Antibody edits against a bacterial CRM domain-containing protein

Target, a CRM domain-containing protein: MSDALTSAQTRKLKAIAQRLDASIKIGKNGLTDGFLKEVDDALKRDELVKVRFVEFKEEKKELAPKIAEQTQSHLVTRVGHVAVYYREKPDPAKRNIKE

Starting antibody Fv, with each chain numbered sequentially: VH: QVQLQESGPGLVAPSQSLSITCTVSGFSFTSDFFNWVRQPPGKGLEWLGMILLPRLKYYNSALKSRLSISKDNSKSQVFLKMNSLHTDDTARYYCARMEKRRFDYWGQGTTVTVSS VL: DIVLTQSPASLSASVGETVTITCRASGNIVKWLAWYQQKQGKSPQLLVYYASNLADGVPSRFSGSGSGTQYSLKINSLQPDDFGSYYCQHGFSPITFGGGTKLEIK

The predicted pose of the binder on its target:
Amino acid sequence: MSDALTSAQTRKLKAIAQRLDASIKIGKNGLTDGFLKEVDDALKRDELVKVRFVEFKEEKKELAPKIAEQTQSHLVTRVGHVAVYYREKPDPAKRNIKE
Amino acid sequence: QVQLQESGPGLVAPSQSLSITCTVSGFSFTSDFFNWVRQPPGKGLEWLGMILLPRLKYYNSALKSRLSISKDNSKSQVFLKMNSLHTDDTARYYCARMEKRRFDYWGQGTTVTVSS
Amino acid sequence: DIVLTQSPASLSASVGETVTITCRASGNIVKWLAWYQQKQGKSPQLLVYYASNLADGVPSRFSGSGSGTQYSLKINSLQPDDFGSYYCQHGFSPITFGGGTKLEIK
């Protein structure tokens, strides 16, 4: 969680993320409590989540890292108008994604 | 090293507008929330609002109609404007950086007195 | 808007005592709660974030705890430098602070 992702971890997560839908969207109101809770819940469930910038496309360089900070997650990659976030579950036995 | 310094007018008449500048140094300015917090004499802390991006701002619900927050990335400055001042707007005004939903750096504050 | 109810409003204690200050939220804040110390004439300083993590340089005699709507700051073995005001703050927009606790030397 607090440690930076290794290059190997990042490559693996990017490969998995290619198959994900961007089911969570950030809209006009930005980093609302509802949006952040939606991201947090998805991270708790799936460990890896794809967020689409419907709004703030020109500001995503600044905003994408802030989402990671606000959800205590890792920003895996940002491609086009999509950012991918990773947060492993606390219990190793319950993790979806293995190193 | 992060440093924040507020600069304001000191004394302002009622019904006028307040403008305060927070000058930030010692880190990347463009990627953090900056907040305004005030404290009336002998009283507690009151959050006024915050800004991350020109289009991403949040305000105290009760004061929203009188507040405007903006920033200038080229000067690393955050601005607070408050209209229609009353004497109970007398307070020390702080700017503070927010990281991970807490205020880890505070300026020393500037006192604004609203009096005839 | 989430309201933080902080108690007690003031507290007198002696050096060496242990004190506990509480902060109750009007809704679940999921441990997004911070504590600040403010000494007379100074700016607030972060003590605790995410309910229980000590900020850098904060002595281990300070500890935070809680979840849901109930949170506490505990100060073991009070030192002279610990007297001042304490505030809790939640991390949801719009942000609010508790009303404060003034900790005075007995």

All structures and binding effects here are computer predictions, not measurements.

1. Is heavy-chain L52I/R55K likely to be harmful to binding? Yes, it is predicted to be worse than the starting design, our first reference. In CDR-H2, Leu52 rests against target Lys66, while Arg55 forms salt bridges with target Glu55 and Glu59 and lies against Phe56. Both substitutions are chemically conservative, yet the variant has no reliable modelled placement, so its contacts cannot explain the loss.

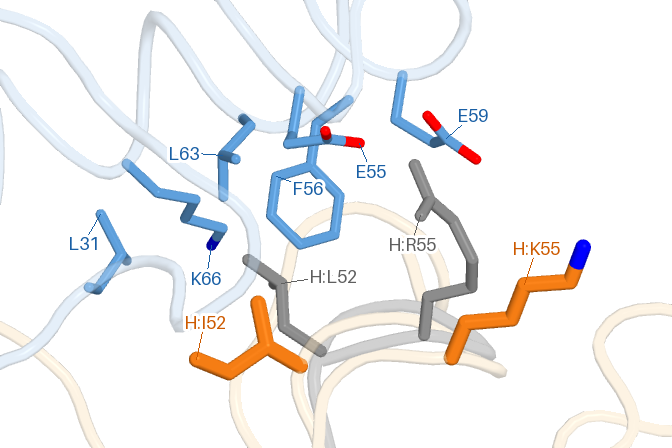
Heavy-chain L52I/R55K near target Glu55, Phe56, Glu59 and Lys66, with old side chains in gray, new ones in orange and target residues in blue. Each close-up shows one of several predicted models, with close polar atoms joined by dashes; the text follows the consensus of the predictions, so the two can differ.

2. Is light-chain V30D/F92V harmful or helpful to the complex? Very helpful, by prediction, and both edits enter the reference. In CDR-L1, Val30 has no lasting contact, whereas Asp30 forms salt bridges with target Lys37 and Lys44, despite nearby Asp41. In CDR-L3, Phe92 leans on target Asp33; the smaller Val92 hydrogen-bonds to it through the backbone and touches Leu36. Heavy-chain Arg101 also gains a backbone hydrogen bond to target Gln70. Charge pairing and a closer fit may both contribute.

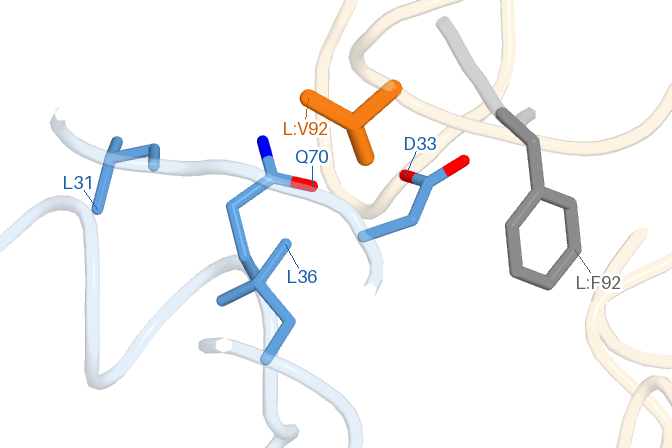
Light-chain F92V beside target Asp33 and Leu36.

3. Can you tell whether heavy-chain D32K with light-chain S93R damages the interface? Yes, predicted binding suffers, and the reference stands. Asp32 in CDR-H1 pairs with target Lys66, which the like-charged Lys32 only grazes. In CDR-L3, Arg93 keeps the serine's hydrogen bond to the backbone of target Leu31, but both it and neighbouring Val92 lose their backbone bonds to target Asp33. Either edit could be responsible.

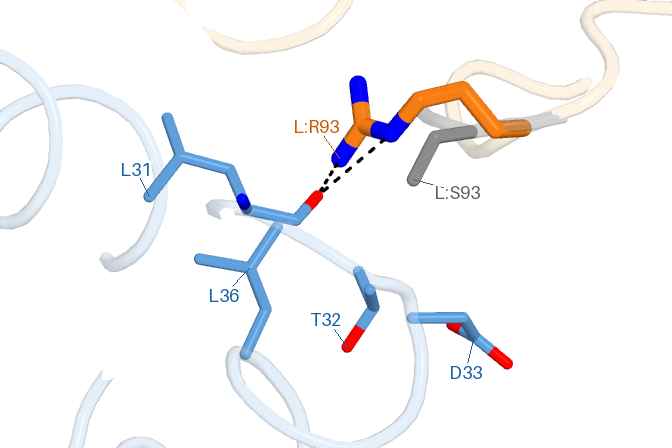
Light-chain S93R near target Leu31, Thr32 and Asp33.

4. Is light-chain G91S likely to harm binding? Yes, it is likely harmful and is not kept. Glycine and serine alike hardly reach target Asp33 from this CDR-L3 position. Elsewhere, target Gln70 loses its contact with heavy-chain Phe33 and its bond to the heavy-chain Arg101 backbone. Glycine may permit a loop shape that serine disturbs, though the local contacts do not show this.

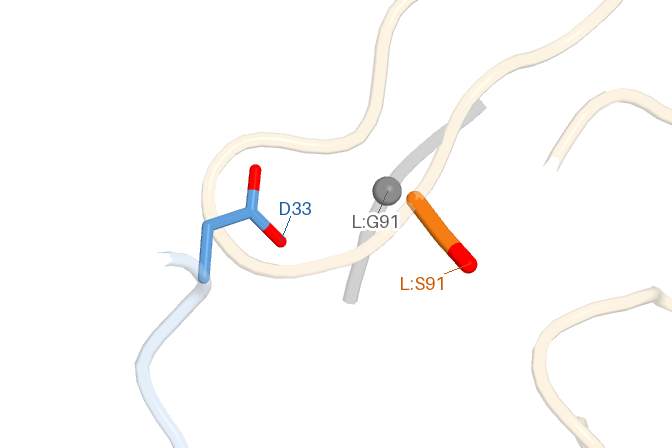
Light-chain G91S beside target Asp33.

5. Does heavy-chain S31T/Y58Q harm or help the complex? It is predicted to harm it greatly, so both edits are dropped. Ser31 in CDR-H1 bonds through its backbone to target Lys66, and Tyr58 in CDR-H2 hydrogen-bonds to the backbone of target Asn29 and Leu31. Threonine adds a branch, and glutamine lacks tyrosine's rigid reach. With no trustworthy placement for the variant, the cause remains open.

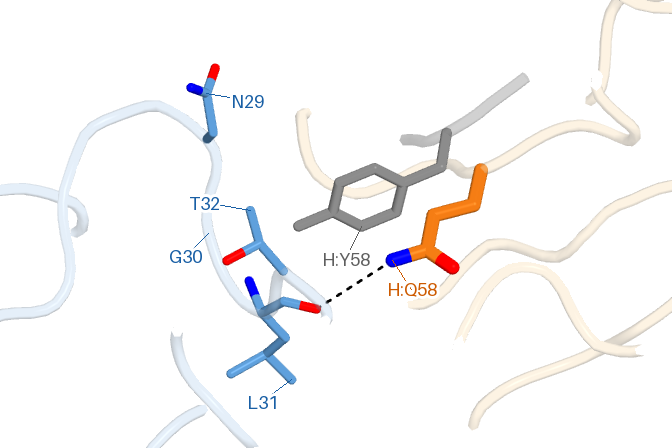
Heavy-chain Y58Q by the target loop from Asn29 to Thr32.

6. Can you tell whether heavy-chain R101T damages the interface? Yes, binding likely suffers, and arginine stays. From CDR-H3, Arg101 lies along target Leu36 and Gln70, forms a salt bridge with Asp40 and hydrogen-bonds to the Gln70 backbone. Thr101 retains only the packing and its own backbone bond to Gln70. Reaching across these target helices seems to require a long, positive side chain.

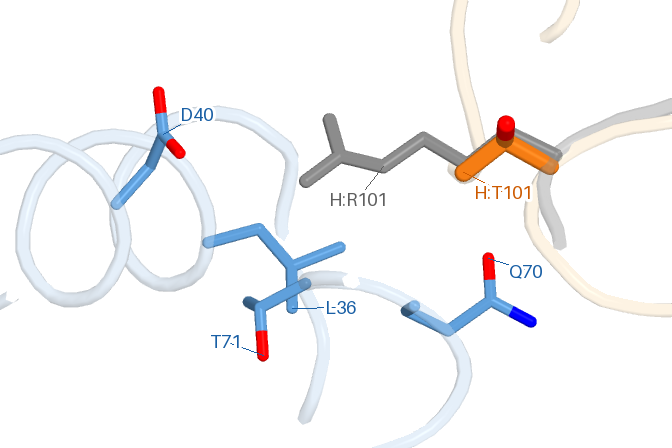
Heavy-chain R101T among target Leu36, Asp40 and Gln70.

7. Is heavy-chain F33T with light-chain V92Y likely to be harmful? Yes, predicted binding falls below the reference. In CDR-H1, Thr33 trades phenylalanine's packing against target Leu31, Lys66 and Gln70 for a hydrogen bond to Lys66. Tyr92 leans on target Asp33, giving up valine's backbone bond and its contact with Leu36. This resembles the original light-chain Phe92, suggesting that a ring fits poorly here, although the edits are not separated.

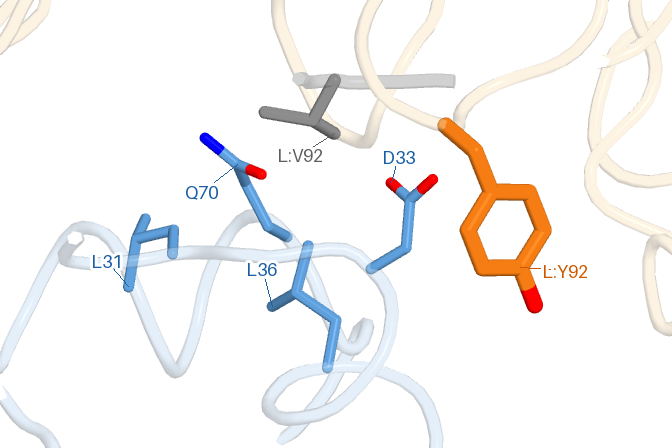
Light-chain V92Y near target Asp33 and Leu36.

8. Is heavy-chain F33L/L52F harmful or helpful? Helpful in the prediction, and the pair joins the reference. Leu33 keeps only the contact with target Lys66, while Phe52 spreads across target Glu62, Leu63 and Lys66, where leucine met just Lys66. Heavy-chain Leu56 also reaches target Leu63. Moving the ring from CDR-H1 to CDR-H2 plausibly covers this helix better, even though heavy-chain Asp32 loses its salt bridge to target Lys66.

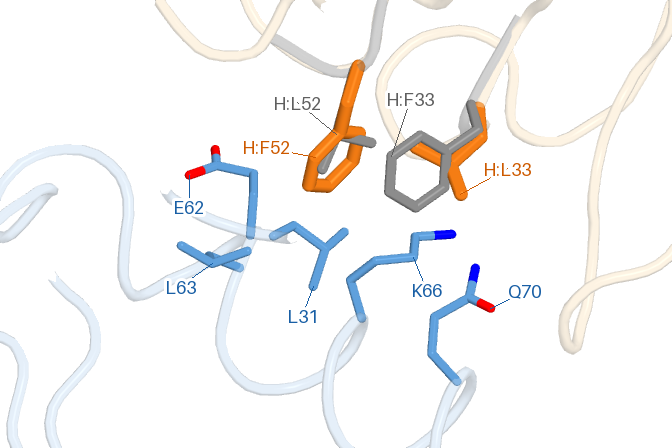
Heavy-chain F33L/L52F near target Glu62, Leu63 and Lys66.

9. Can you tell whether heavy-chain Y58L with light-chain D30A damages the interface? Yes, predicted binding suffers badly, and neither edit is kept. Lacking a hydroxyl, Leu58 cannot bond to the backbone of target Asn29 and Leu31, and only brushes them. Ala30 gives up the salt bridges to target Lys37 and Lys44, and target Asp40 loses its bonds to heavy-chain Arg101 and light-chain Trp32. Both edits remove polar anchors, so they may share the cost.

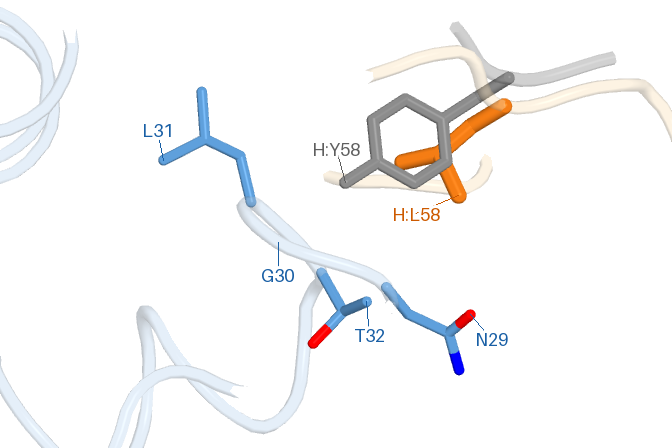
Heavy-chain Y58L beside target Asn29 and Leu31.

10. Is heavy-chain E99R with light-chain V92Y likely to harm binding? Yes, a large loss is predicted, leaving the reference unchanged. In CDR-H3, Arg99 removes a like-charge pairing with target Glu69 but merely rests against it, forming no salt bridge. Tyr92 again loses the backbone bond to target Asp33 and the Leu36 contact. The salt bridges from heavy-chain Arg101 to target Asp40 and from light-chain Asp30 to target Lys37 also disappear, as if bulk were shifting the interface.

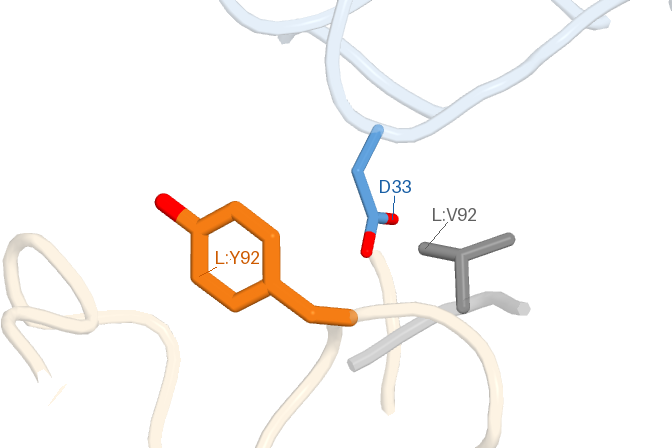
Light-chain V92Y near target Asp33, with the earlier binder superimposed on the new pose.

11. Does light-chain S93R alone harm or help the complex? It is predicted to be very harmful, and serine stays. Arg93 still bonds to the backbone of target Leu31, but the backbone bonds from light-chain positions 92 and 93 to target Asp33 vanish, as in trial 3. Arginine might seem a natural partner for aspartate, yet no salt bridge forms. A small residue probably lets the loop approach more closely.

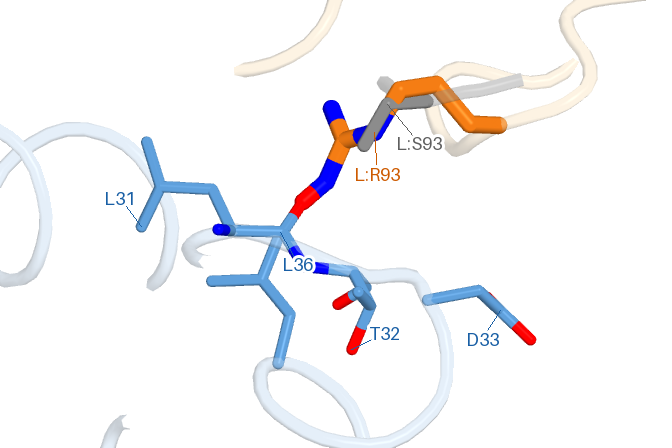
Light-chain S93R beside target Leu31, Thr32 and Asp33.

12. Can you tell whether heavy-chain S31G/R55Y damages the interface? Yes, binding likely suffers severely, and the pair is discarded. Glycine could loosen the backbone that bonds to target Lys66, and tyrosine cannot replace arginine's salt bridges to target Glu55 and Glu59. The variant cannot be placed reliably, so these remain guesses. Charge alone may not suffice at position 55, since the lysine variant also fared poorly.

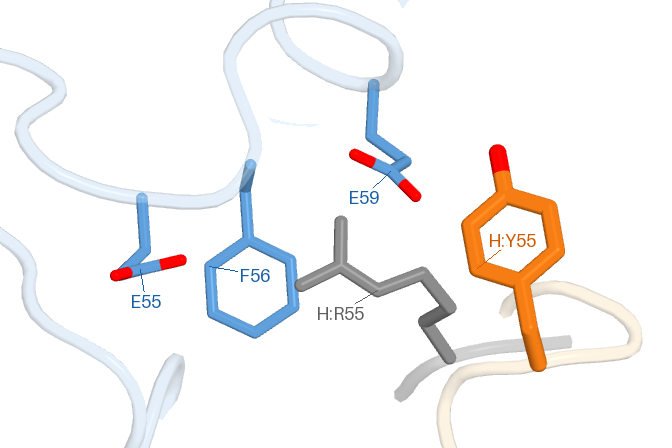
Heavy-chain R55Y near target Glu55, Phe56 and Glu59, with the variant superimposed on the earlier design's pose.

13. Is heavy-chain E99V likely to be harmful? No, it is likely neutral, and the reference keeps glutamate. Glu99 lies against target Glu69 despite their like charges, while Val99 scarcely meets it. Lost packing may offset the relief from repulsion, or this contact may simply matter little.

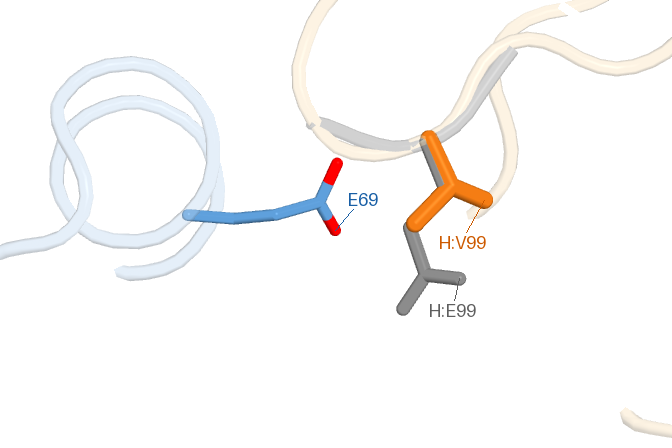
Heavy-chain E99V beside target Glu69.

14. Is light-chain P94S harmful or helpful? Helpful, by prediction, and it enters the reference. Pro94 in CDR-L3 only skims target Asp33, whereas Ser94 hydrogen-bonds to it through the backbone, probably using the amide hydrogen that proline lacks. Neighbouring Ser93 rearranges, giving up its bond to target Leu31 while touching Thr32 and adding side-chain hydrogen bonding to Asp33.

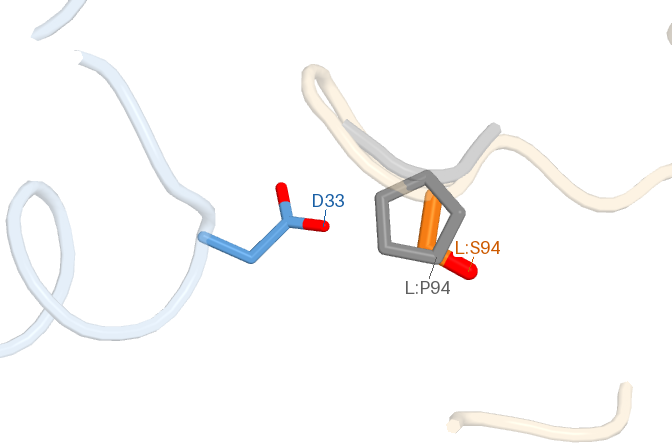
Light-chain P94S beside target Asp33.

15. Can you tell whether heavy-chain F52W with light-chain V92R damages the interface? Yes, predicted binding drops sharply, and neither is adopted. Trp52 leaves target Glu62 and Leu63 for Leu31 and Gln70, staying against Lys66 and bonding to it through the backbone. Arg92 gains a salt bridge to target Asp40 but loses the backbone bond to Asp33, while heavy-chain Arg101 slips off target Leu36. Either larger side chain may displace better-fitting contacts.

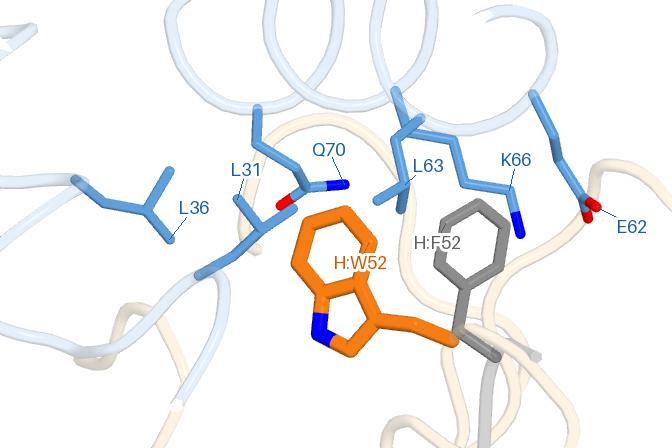
Heavy-chain F52W among target Leu31, Glu62, Leu63, Lys66 and Gln70.

16. Is heavy-chain E99R with light-chain W32S likely to harm binding? No, it is likely neutral, and the reference stands. Arg99 again just rests against target Glu69. In CDR-L1, Trp32 bonds to target Asp40 and covers Thr71 and Gln72, while Ser32 makes no lasting contact. The contacts do not explain why this costs so little, and the edits could offset each other. Still, the result points toward V92Y as the main problem in trial 10.

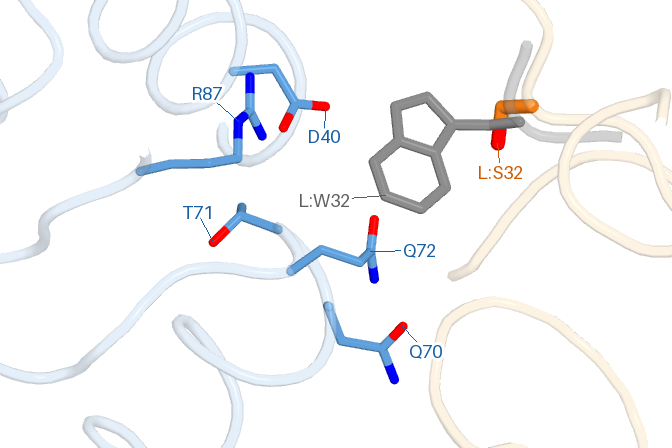
Light-chain W32S near target Asp40, Thr71 and Gln72.

The best design comes from trial 14 and carries heavy-chain F33L/L52F and light-chain V30D/F92V/P94S. It has a confidently modelled interface and is predicted to bind far better than the start.

Its sequence: VH: QVQLQESGPGLVAPSQSLSITCTVSGFSFTSDLFNWVRQPPGKGLEWLGMIFLPRLKYYNSALKSRLSISKDNSKSQVFLKMNSLHTDDTARYYCARMEKRRFDYWGQGTTVTVSS VL: DIVLTQSPASLSASVGETVTITCRASGNIDKWLAWYQQKQGKSPQLLVYYASNLADGVPSRFSGSGSGTQYSLKINSLQPDDFGSYYCQHGVSSITFGGGTKLEIK

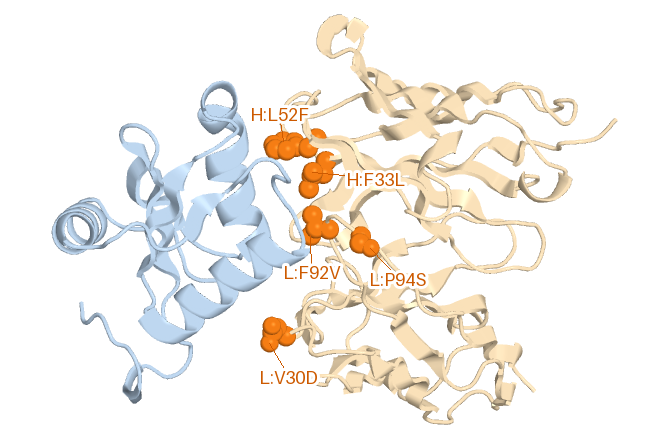
The final complex, with the target in pale blue, the binder in pale orange and side chains that differ from the start as orange spheres.

What does this target want from a binder? Around target Asp33, the predictions favor small CDR-L3 residues that leave the backbone free to hydrogen-bond: light-chain Val92, Ser93 and Ser94, preceded by Gly91. They disfavor arginine at 93 and proline at 94, and probably rings or arginine at 92. Across the neighbouring charged surface, they favor heavy-chain Arg101 for target Asp40 and Gln70, and an acidic light-chain residue 30 for target Lys37 and Lys44.

On the target helix bearing Glu62, Leu63 and Lys66, the predictions favor heavy-chain Phe52 paired with Leu33. They also support keeping heavy-chain Ser31 for target Lys66, Arg55 for target Glu59 and Phe56, and Tyr58 for the target's Asn29 and Leu31 backbone, though these positions were only changed in pairs. Heavy-chain position 99, and possibly light-chain position 32, appear more tolerant. Overall, the predictions disfavor adding bulk or an opposite charge where doing so costs close backbone hydrogen bonds.